The surface covered by the binder lies where helices, strands and loops of the target meet. Its middle is largely greasy, built from leucines and a tyrosine on the helices, and lysines, acidic residues and polar strand residues surround it. The target is the bacterial DNA repair protein RecO, and the binder is a nanobody, a single antibody domain that reaches its target mainly through three loops, CDR1 to CDR3. Structures and effects alike were computed, the effects from interface scores; nothing was measured by experiment.

Target sequence: MSEIVKTEAIVLSKINFGDSSSIASLFTEDLGKISVIVKGARSPKSKYGRIVDPLNYLSVVLYKKESREIQLLSGADIIDHFITMKNDLSKLGFAYAVAELVKNLLAEHEVNKKVFKGIIKILSRLNSGEEKSEITFGRFFMFLLKETGYEIQIDSCAICGKDKFIDDLYYNFEKGLICGECKKTVVDNYDINLELLRYLNCLKTNESADTFSNLILRKAINFMENHLKYHMPDFKGISSLKLLNER
Starting nanobody sequence: QVQLVESGGGLVQAGGSLRLSCAASESIDNIFLMGWFRQAPGPEREFVATIALFGDGTYYRNSVKGRFTISRDNAKNTVYLQMNNMKPEDTAVYYCAAIKFPGSSDPDSGVYWGQGTQVTVSS

Co-folded model of the target and the binder:
């Protein structure tokens, strides 16, 4: 039974299919992650070929059928291209990282309207350019880890419950934050410092983070990436950040 | 799995020009970024130029701006680097690189490299 569905979507990826068509991966507000066929996308007269491009924010119309894995795109209109973001290599790299995380962390057909709105918000903020892109991405990464069940535990020591810290801090990816007094009771700790902890809390609470050094901004992204690698063995890292960090 | 094949390297005198080509084994519509890195004697590959394969953005290392131009031909699945007014410090192995949207099971984390092509600029 076919159903016409109108929903907002962000394009995560696109691949060629057959002689003139494409298959696009969409994250949608109402249907979660889905695949759609865009018939004739690569023909010269295509209506939708450039509209359905990665990182475009769209309103789409689908002919949905429960019996198939790939749905039929019937219509698409651009809500936002994010042109300014796409003209800056660093911003584009972070936008790709958002799409990469969404593909890895969300299951097919998993509806999550809160995450959908969060993606549109981060892409809009990257596009406006008023905050450092590393901070904007860090906020989204913390948010996404929380919403997908991989929340970083930084409120108190995982062993003793202490929540005021004046000395060396450690983190165990299985247990959480470890104070200096409890270090000896936990193996495989990673060093963390008070400045990094303060920054991670700023990301979590949406407080201003403009006073932190670029080193701390990078350390936080690396820390969150390593946290995810620990919890998702198939996750190999964020490809765009690997390439951009080699600059 | 994307295969990248570089061509166009060689020897050139200072002030001369070369054009590098990087042909991809599949449609470059499946690729997010494509571009060029180089490695002189030493441990690090350095960014030279990239092109976003949607939105037509081009990006350059500061030392090559105005001398190098990156471009693409979607019909040939090929990205080009036109290198003009070359200097001895441009001598390096030039690598084509591409990033596609990989699944979590991708063993190379979605970054693909060519084999490299030697570029030598004589003074």
């Amino acid at each position: 039974m076919s159903e016409i569905v109108k929903t907002e979507a962000i394009v995560l990826s696109k691949i060629n299919f057959g002689d003139s068509s494409s298959i696009a991966s969409l994250f949608t507000e109402d249907l979660g992650k889905i695949s759609v066929i865009v018939k004739g996308a690569r023909s010269p007269k295509s209506k939708y070929g450039r509209i359905v491009d990665p990182l475009n924010y769209l309103s789409v119309v689908l002919y949905k059928k429960e019996s198939r894995e790939i749905q039929l795109l019937s219509g698409a209109d651009i809500i936002d291209h994010f042109i300014t973001m796409k003209n800056d290599l660093s911003k584009l790299g972070f936008a790709y990282a958002v799409a990469e995380l969404v593909k890895n962390l969300l299951a097919e057909h998993e509806v999550n309207k809160k995450v959908f709105k969060g993606i549109i918000k981060i892409l809009s903020r990257l596009n406006s350019g008023e905050e450092k892109s590393e901070i904007t991405f860090g906020r989204f990464f913390m948010f996404l880890l929380k919403e997908t069940g991989y929340e970083i535990q930084i409120d108190s020591c995982a062993i003793c419950g202490k929540d005021k810290f004046i000395d060396d801090l450690y983190y165990n990816f299985e247990k959480g934050l470890i104070c200096g007094e409890c270090k000896k009771t936990v193996v495989d700790n990673y060093d963390i410092n008070l400045e990094l902890l303060r920054y991670l809390n700023c990301l979590k609470t949406n407080e201003s983070a403009d006073t932190f050094s670029n080193l701390i901004l990078r350390k936080a992204i690396n820390f969150m990436e390593n946290h995810l690698k620990y919890h998702m063995p198939d996750f190999k890292g964020i490809s765009s950040l690997k390439l951009l960090n080699e600059r | 799995q994307v295969q990248l094949v570089e061509s166009g390297g060689g020897l050139v005198q200072a002030g001369g020009s070369l054009r590098l080509s990087c042909a991809a084994s599949e449609s470059i519509d499946n690729i997010f970024l494509m571009g060029w890195f180089r490695q002189a004697p030493g441990p690090e590959r350095e960014f030279v130029a990239t092109i976003a394969l949607f939105g037509d953005g081009t990006y350059y290392r500061n030392s090559v701006k105005g001398r190098f131009t990156i471009s693409r031909d979607n019909a040939k699945n090929t990205v080009y680097l036109q290198m003009n007014n070359m200097k001895p410090e441009d001598t390096a192995v030039y690598y084509c690189a591409a990033i596609k949207f990989p699944g979590s099971s991708d063993p190379d984390s979605g970054v693909y490299w060519g084999q490299g092509t030697q570029v030598t600029v004589s003074s």

Residues are numbered sequentially along each chain as shown, not by an antibody scheme. In the starting model, CDR1 of the binder met target Ile15, Asn16 and the leucine-rich helix, CDR2 lay over target Pro54 and the stretch from Lys86 to Leu92, and CDR3 ran along target Tyr96 towards Ser239 and Leu243. Each trial was compared with the template, meaning the best design up to that point.

The first trial combined p.Asn30Gly+Tyr59His, in CDR1 and CDR2. The variant was a much poorer predicted binder, and the template stayed. In the template, the Asn30 side chain hydrogen-bonded to the backbone of target Asn16 and rested on target Ile15. Tyr59 hydrogen-bonded to the backbone of target Lys86 and lay against target Asn87, Asp88, Leu89 and Leu92. The variant had no reliably modelled placement, so its new contacts cannot be read. Glycine has no side chain to replace asparagine's, which may have contributed, but the two substitutions were not separated.

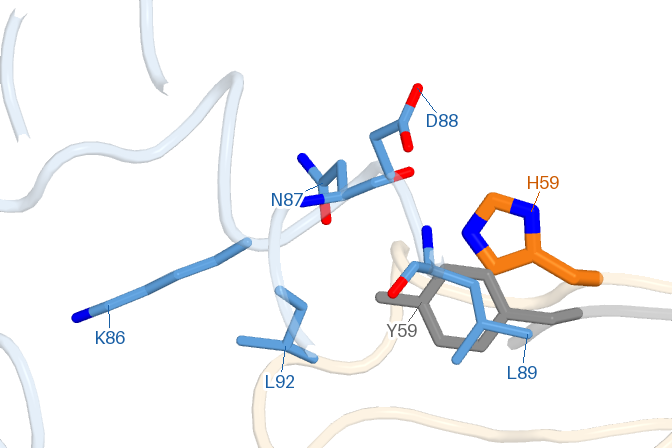
Close-up of p.Tyr59His, with the old side chain in gray, the new one in orange and target residues Lys86, Asn87, Asp88, Leu89 and Leu92 in blue. These views use one predicted model apiece and draw its polar contacts as dashes; the discussion ignores those that don't recur across predictions.

Trial 2 made four substitutions, p.Leu33Phe+Thr50Val+Ile99Met+Ser109Arg. The result was about as good a predicted binder as the template, which was kept. Phe33 moved from target Leu89 to Leu92, Tyr96 and Leu243, and Val50 settled on Leu89. Met99 exchanged target Tyr96 and Leu243 for Ser239 and Ser240, while the Arg109 side chain hydrogen-bonded to the backbone of target Asp234. Against these, Ser27 lost its hydrogen bond to target Asn16, and Phe32 lost target Leu55 and Leu92. Gains and losses probably offset each other.

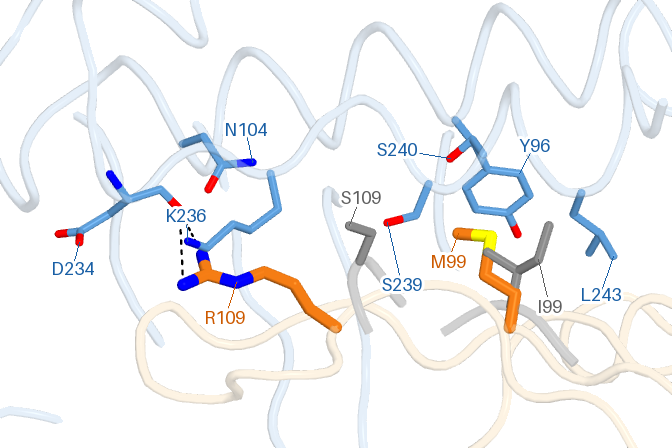
Close-up of p.Ile99Met and p.Ser109Arg near target residues Tyr96, Asp234, Ser239, Ser240 and Leu243.

In trial 3 a single CDR2 substitution, p.Gly57Lys, was tested. It gave a better predicted binder and became the new template. Gly57 had made no lasting contact with the target, and Lys57 only grazed target Asn87. Elsewhere, Ile99 gained target Ser240 and Tyr59 let go of target Asp88. These small changes do not clearly explain the improvement.

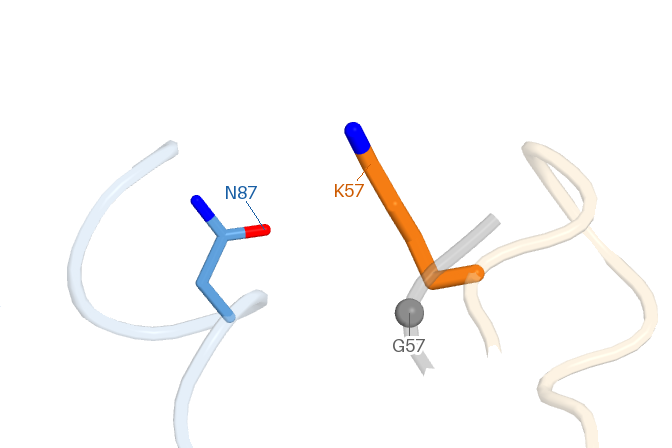
Close-up of p.Gly57Lys beside target residue Asn87.

Trial 4 placed a long side chain in CDR3 with p.Gly103Met. This was a much poorer predicted binder, so the template did not change. Gly103 had lightly touched target Ser13 and Lys103; with methionine there, the model offered no dependable pose. The added bulk may not have suited the loop in this sequence.

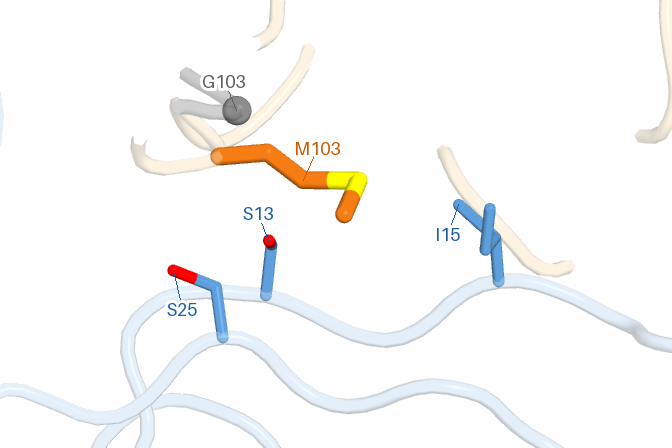
Close-up of p.Gly103Met near target residues Ser13, Ile15 and Ser25.

Trial 5 paired p.Tyr59Asn+Pro102Asn and produced a much poorer predicted binder; the template was retained. Tyr59 still held the backbone of target Lys86 and covered target Asn87, Leu89 and Leu92. Pro102 lay on target Tyr96, Ala99, Glu100 and Lys103, with a hydrogen bond from its own backbone to target Ser13. No trustworthy placement emerged for the variant. Asparagine is smaller than tyrosine and more polar than either residue it replaced, a plausible handicap at greasy contacts, though the pair leaves the blame undivided.

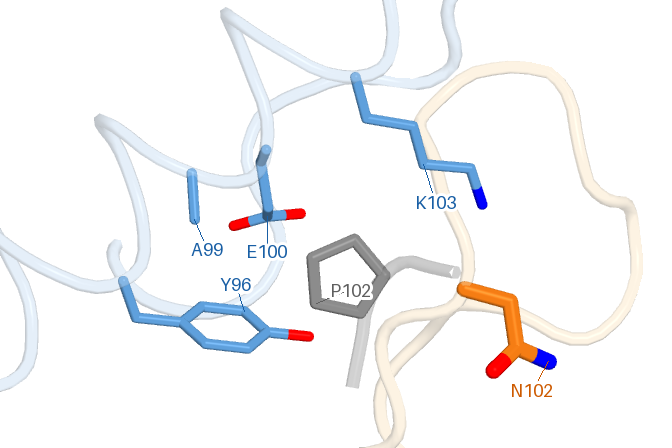
Close-up of p.Pro102Asn, laid onto the template's pose, with target residues Tyr96, Ala99, Glu100 and Lys103.

Two CDR1 positions were changed in trial 6, p.Asn30Ser+Leu33Ala. Again the variant was a much poorer predicted binder, and the template stood. Asn30 had been resting on target Ile15 and Leu33 on target Leu244. The variant's position could not be modelled with confidence. Both new side chains are smaller, so lost packing is a reasonable suspicion, without showing which substitution mattered more.

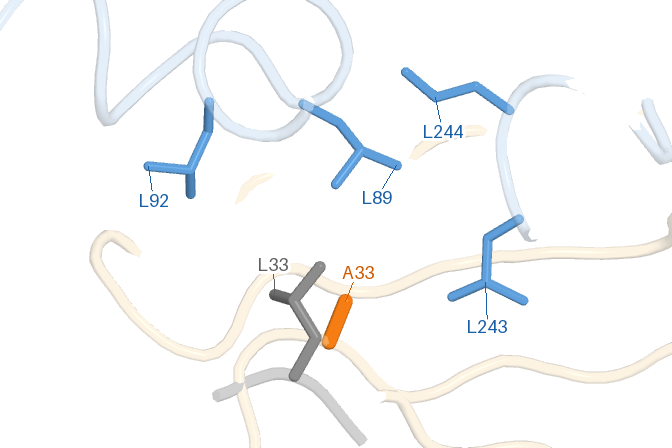
Close-up of p.Leu33Ala near target residues Leu89, Leu92, Leu243 and Leu244.

Trial 7 combined p.Asn30Ile+Phe32Leu+Ser104Thr+Pro107Ile, across CDR1 and CDR3. It was a much poorer predicted binder and was not carried forward. In the template, Asn30 touched target Ile15, Phe32 lay against target Leu55, Leu92 and Tyr96, Ser104 hydrogen-bonded to target Glu108, and Pro107 just reached target Lys103. None of the replacements could be placed reliably. Leucine lacks phenylalanine's aromatic ring, which may have weakened the contact with Tyr96, but four simultaneous substitutions hide the cause.

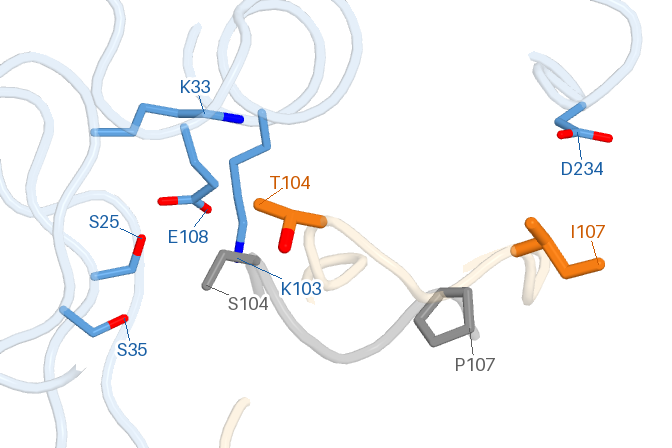
Close-up of p.Ser104Thr and p.Pro107Ile near target residues Lys33, Lys103 and Glu108.

The same two loops were altered in trial 8 by p.Asn30Tyr+Leu33Phe+Ser104Asp+Pro107Gln. The outcome was a much poorer predicted binder, leaving the template in place. The contacts at risk were Asn30 with target Ile15, Leu33 with target Leu244, Ser104 with target Glu108 and Pro107 with target Lys103, and no firm pose showed what replaced them. Asp104 would bring a negative charge towards the negative Glu108, a likely penalty, though not an isolated one.

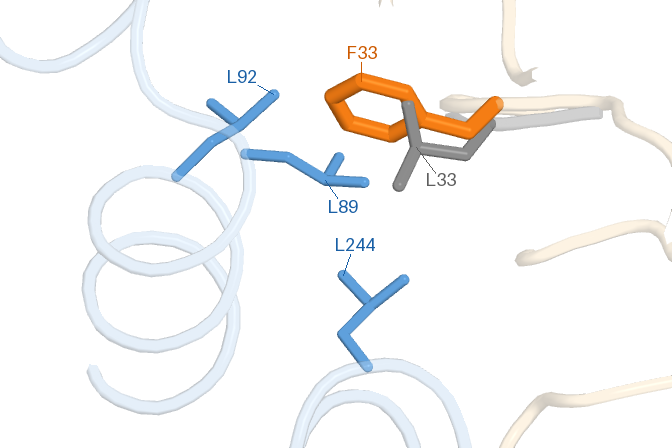
Close-up of p.Leu33Phe, laid onto the template's pose, with target residues Leu89, Leu92 and Leu244.

Trial 9 tested p.Leu33Ile+Ser109Gly. It was a much poorer predicted binder, and the template was unchanged. Here there was a pose to inspect, but the nanobody had shifted. Ile33 sat on target Tyr96 instead of Leu244, Gly109 only skimmed target Ser239, and Asp29 lost its contact and hydrogen bond with target Asn16. Isoleucine is as greasy as leucine but branched differently, so shape may have mattered; the pairing leaves that open.

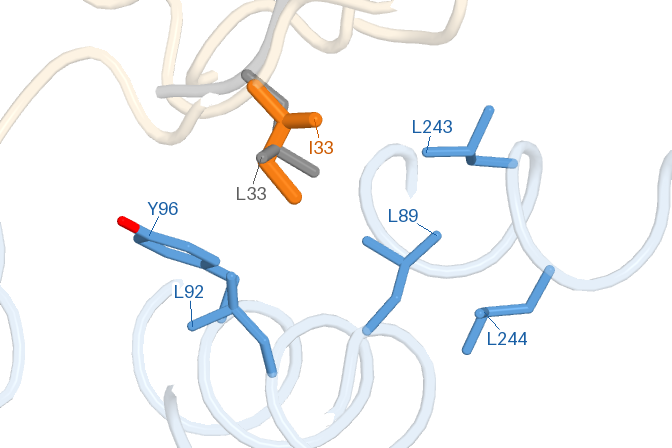
Close-up of p.Leu33Ile near target residues Leu89, Leu92, Tyr96, Leu243 and Leu244.

Trial 10 brought together p.Gly55Leu+Ile99Leu+Pro102Val+Gly103Met. This was a much better predicted binder and became the template. Leu55 packed on target Lys86, where Gly55 had only brushed Arg50 and Asp53. Leu99 kept target Tyr96 and Ser240 and added Ser239 while giving up Leu243. Val102 exchanged Pro102's contacts for a backbone hydrogen bond to target Lys103. Met103 now reached target Leu12, Ser25, Lys33 and Lys103. The extra nonpolar surface probably helped, but no single substitution can take the credit, and Met103 had failed alone in trial 4.

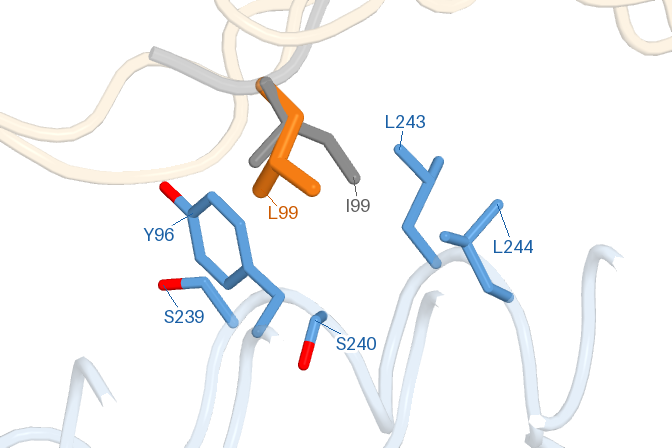
Close-up of p.Ile99Leu near target residues Tyr96, Ser239, Ser240, Leu243 and Leu244.

Trial 11 rewrote a run of CDR3 with p.Lys100Pro+Phe101Pro+Val102Pro+Met103Phe. It matched the template as a predicted binder, and the template was kept. Residue 100 preserved its backbone hydrogen bond to target Tyr96. Pro101 lost most of Phe101's broad contact, which had run from target Leu12 and Ser13 to Tyr96 and Lys103. Pro102, however, packed on target Tyr96 and Ala99, and Phe103 held all of Met103's partners and added target Val102. The new contacts may have balanced the lost ones.

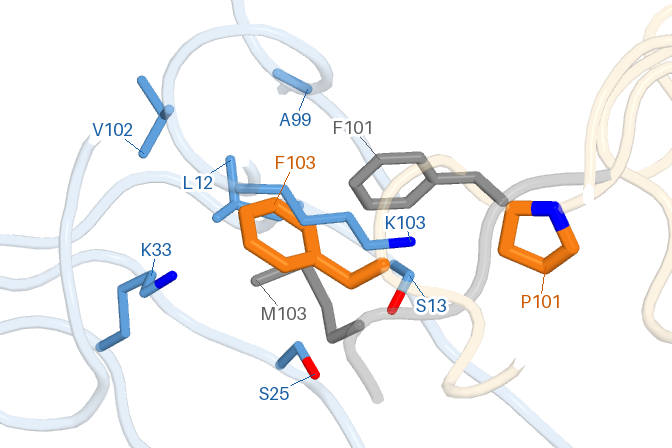
Close-up of p.Phe101Pro and p.Met103Phe near target residues Leu12, Ser25, Lys33, Ala99, Val102 and Lys103.

Trial 12 changed one CDR2 residue, p.Tyr59Met. Alone, it made a much poorer predicted binder, and the template remained. Met59 kept only target Leu89, losing Asn87, Leu92 and the hydrogen bond to the backbone of Lys86. In CDR3, Leu99 lost target Ser239 and Phe101 lost Tyr96. Methionine is greasy but has no hydroxyl group, so it could not replace tyrosine's hydrogen bond, a likely part of the cost.

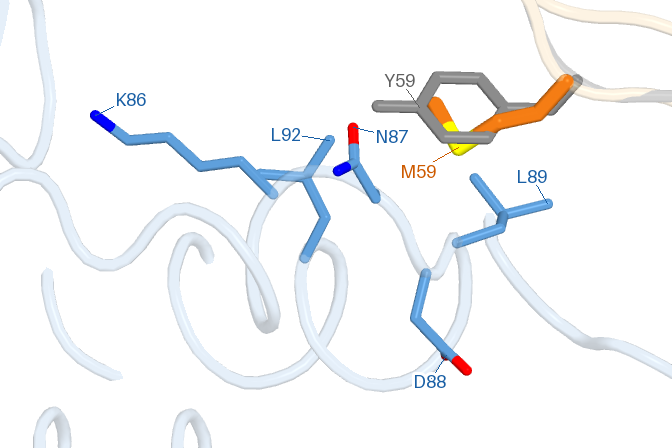
Close-up of p.Tyr59Met near target residues Lys86, Asn87, Asp88, Leu89 and Leu92.

In trial 13, p.Lys100Pro was tested by itself. The predicted binder was neither better nor poorer to any clear degree, and the template stayed. The backbone hydrogen bond from residue 100 to target Tyr96 survived. Phe101 left target Leu12 and Tyr96 for Pro54, while Val102 gained Tyr96 and Leu33 gained Leu89. Lysine's side chain had made no listed contact, so its removal probably cost little.

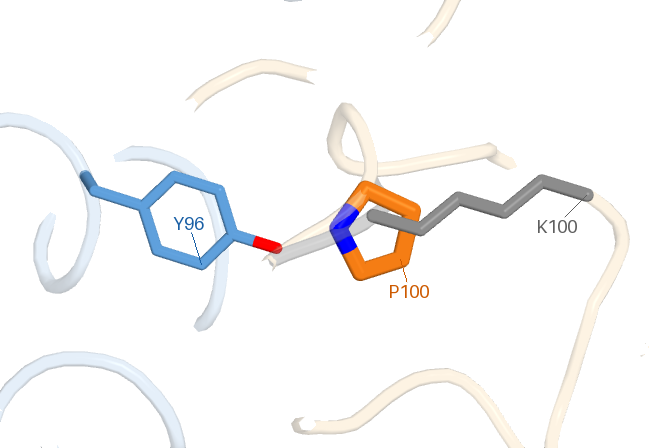
Close-up of p.Lys100Pro beside target residue Tyr96.

Trial 14 introduced p.Leu99Asp+Lys100Thr+Phe101Leu+Ser109Arg. The variant was a much poorer predicted binder and was set aside. The pose moved: Asp99 touched only target Leu243, Thr100 lost the backbone bond to target Tyr96, Leu101 kept only Tyr96, and Arg109 found no stable partner. Met103 also came away from target Leu12, Ser25 and Lys33. A negative charge beside greasy residues is unfavorable, so Asp99 is a suspect, though not a proven one.

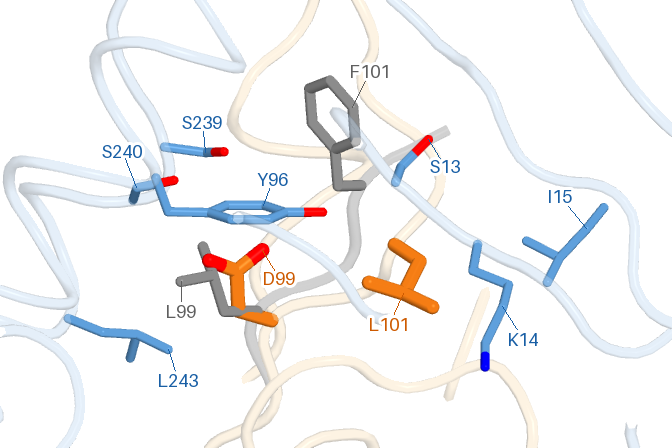
Close-up of p.Leu99Asp and p.Phe101Leu near target residues Ile15, Tyr96, Ser239, Ser240 and Leu243.

Trial 15 joined two CDR3 substitutions, p.Lys100Pro+Phe101Pro. Together they gave a better predicted binder, which became the template. Pro100 retained the backbone hydrogen bond to target Tyr96. Pro101 exchanged Phe101's many contacts for target Ile15 alone, while Val102 gained target Tyr96 and Ala99. Two adjacent prolines may have stiffened the loop. Since p.Lys100Pro alone had made no clear difference, the gain depended on p.Phe101Pro, at least alongside Pro100.

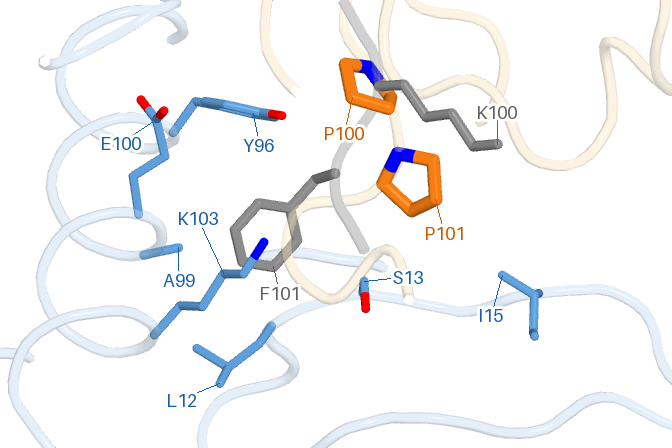
Close-up of p.Lys100Pro and p.Phe101Pro near target residues Leu12, Ser13, Ile15, Tyr96, Ala99 and Lys103.

Trial 16 made p.Leu53Pro+Asp106Ser, in CDR2 and CDR3. As a predicted binder it was on a par with the template, which was not replaced. Neither position touched the target before or after, which probably explains the small effect. Nearby, Asn30 gained target Lys14 and bonded to Asn16 itself instead of its backbone, and Leu33 gained target Leu89.

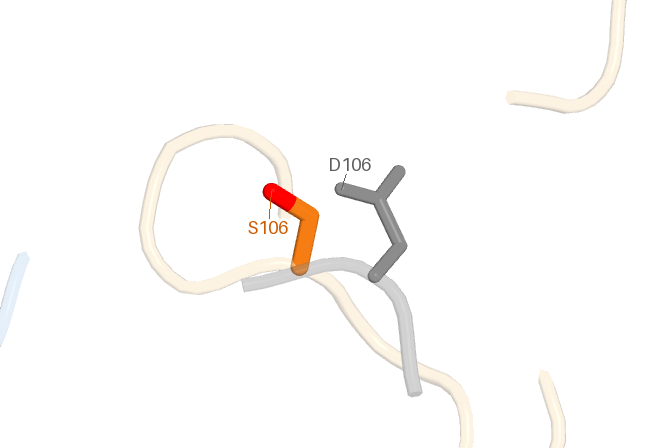
Close-up of p.Asp106Ser, with no target residue close enough to be drawn.

Trial 17 changed four residues at the interface, p.Asn30His+Leu33Trp+Phe54Met+Tyr59His. It was a much poorer predicted binder, and the template held. The template had Asn30 bonded to the backbone of target Asn16, Leu33 on Leu244, Phe54 on Asp53 and Pro54, and Tyr59 on its usual patch around Lys86 and Leu89. No credible pose was found for the variant. Disturbing so many contacts at once may have been too much, and the separate costs remain unknown.

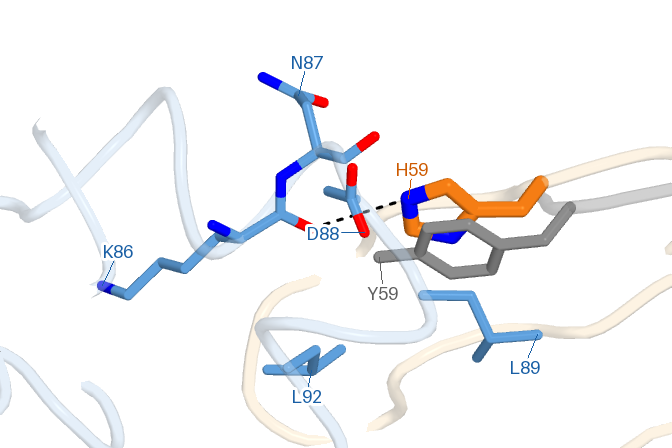
Close-up of p.Tyr59His near target residues Lys86, Asn87, Asp88, Leu89 and Leu92.

After the last trial, the best design was the one from trial 15, a much better predicted binder than the starting nanobody. It carried p.Gly55Leu+Gly57Lys+Ile99Leu+Lys100Pro+Phe101Pro+Pro102Val+Gly103Met.

Final nanobody sequence: QVQLVESGGGLVQAGGSLRLSCAASESIDNIFLMGWFRQAPGPEREFVATIALFLDKTYYRNSVKGRFTISRDNAKNTVYLQMNNMKPEDTAVYYCAALPPVMSSDPDSGVYWGQGTQVTVSS

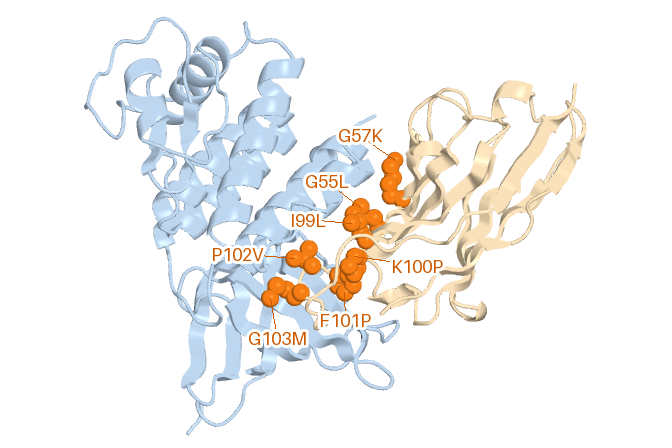
The whole final complex, with the target in pale blue, the binder in pale orange and the side chains that differ from the start as orange spheres.

For this target, the predictions favored keeping Tyr59, whose ring and hydroxyl served the patch from target Lys86 to Leu92; methionine failed there alone, and histidine and asparagine failed in combinations. They also favored Asn30 beside target Ile15 and Asn16, and a greasy residue at position 33, with leucine the safest choice. Phenylalanine at 33 held level in one combination and failed in another. Phe32 and Phe54 are best kept, though their replacements were tested only in groups.

In CDR3, position 99 wanted a nonpolar side chain near target Tyr96 and Leu243, and a charge there looked risky. Prolines at 100 and 101 were favored together, followed by Val102 and a large nonpolar residue at 103 reaching target Leu12 and Ser25. Met103 failed in the original loop, so it is best introduced with its neighbors. Lys57 was favored for reasons its contacts do not show, and Leu55 came only as part of a successful group. Above all, the predictions advise against trimming or polarizing the greasy contacts, placing negative charge near target Glu108, or changing several contact residues at once.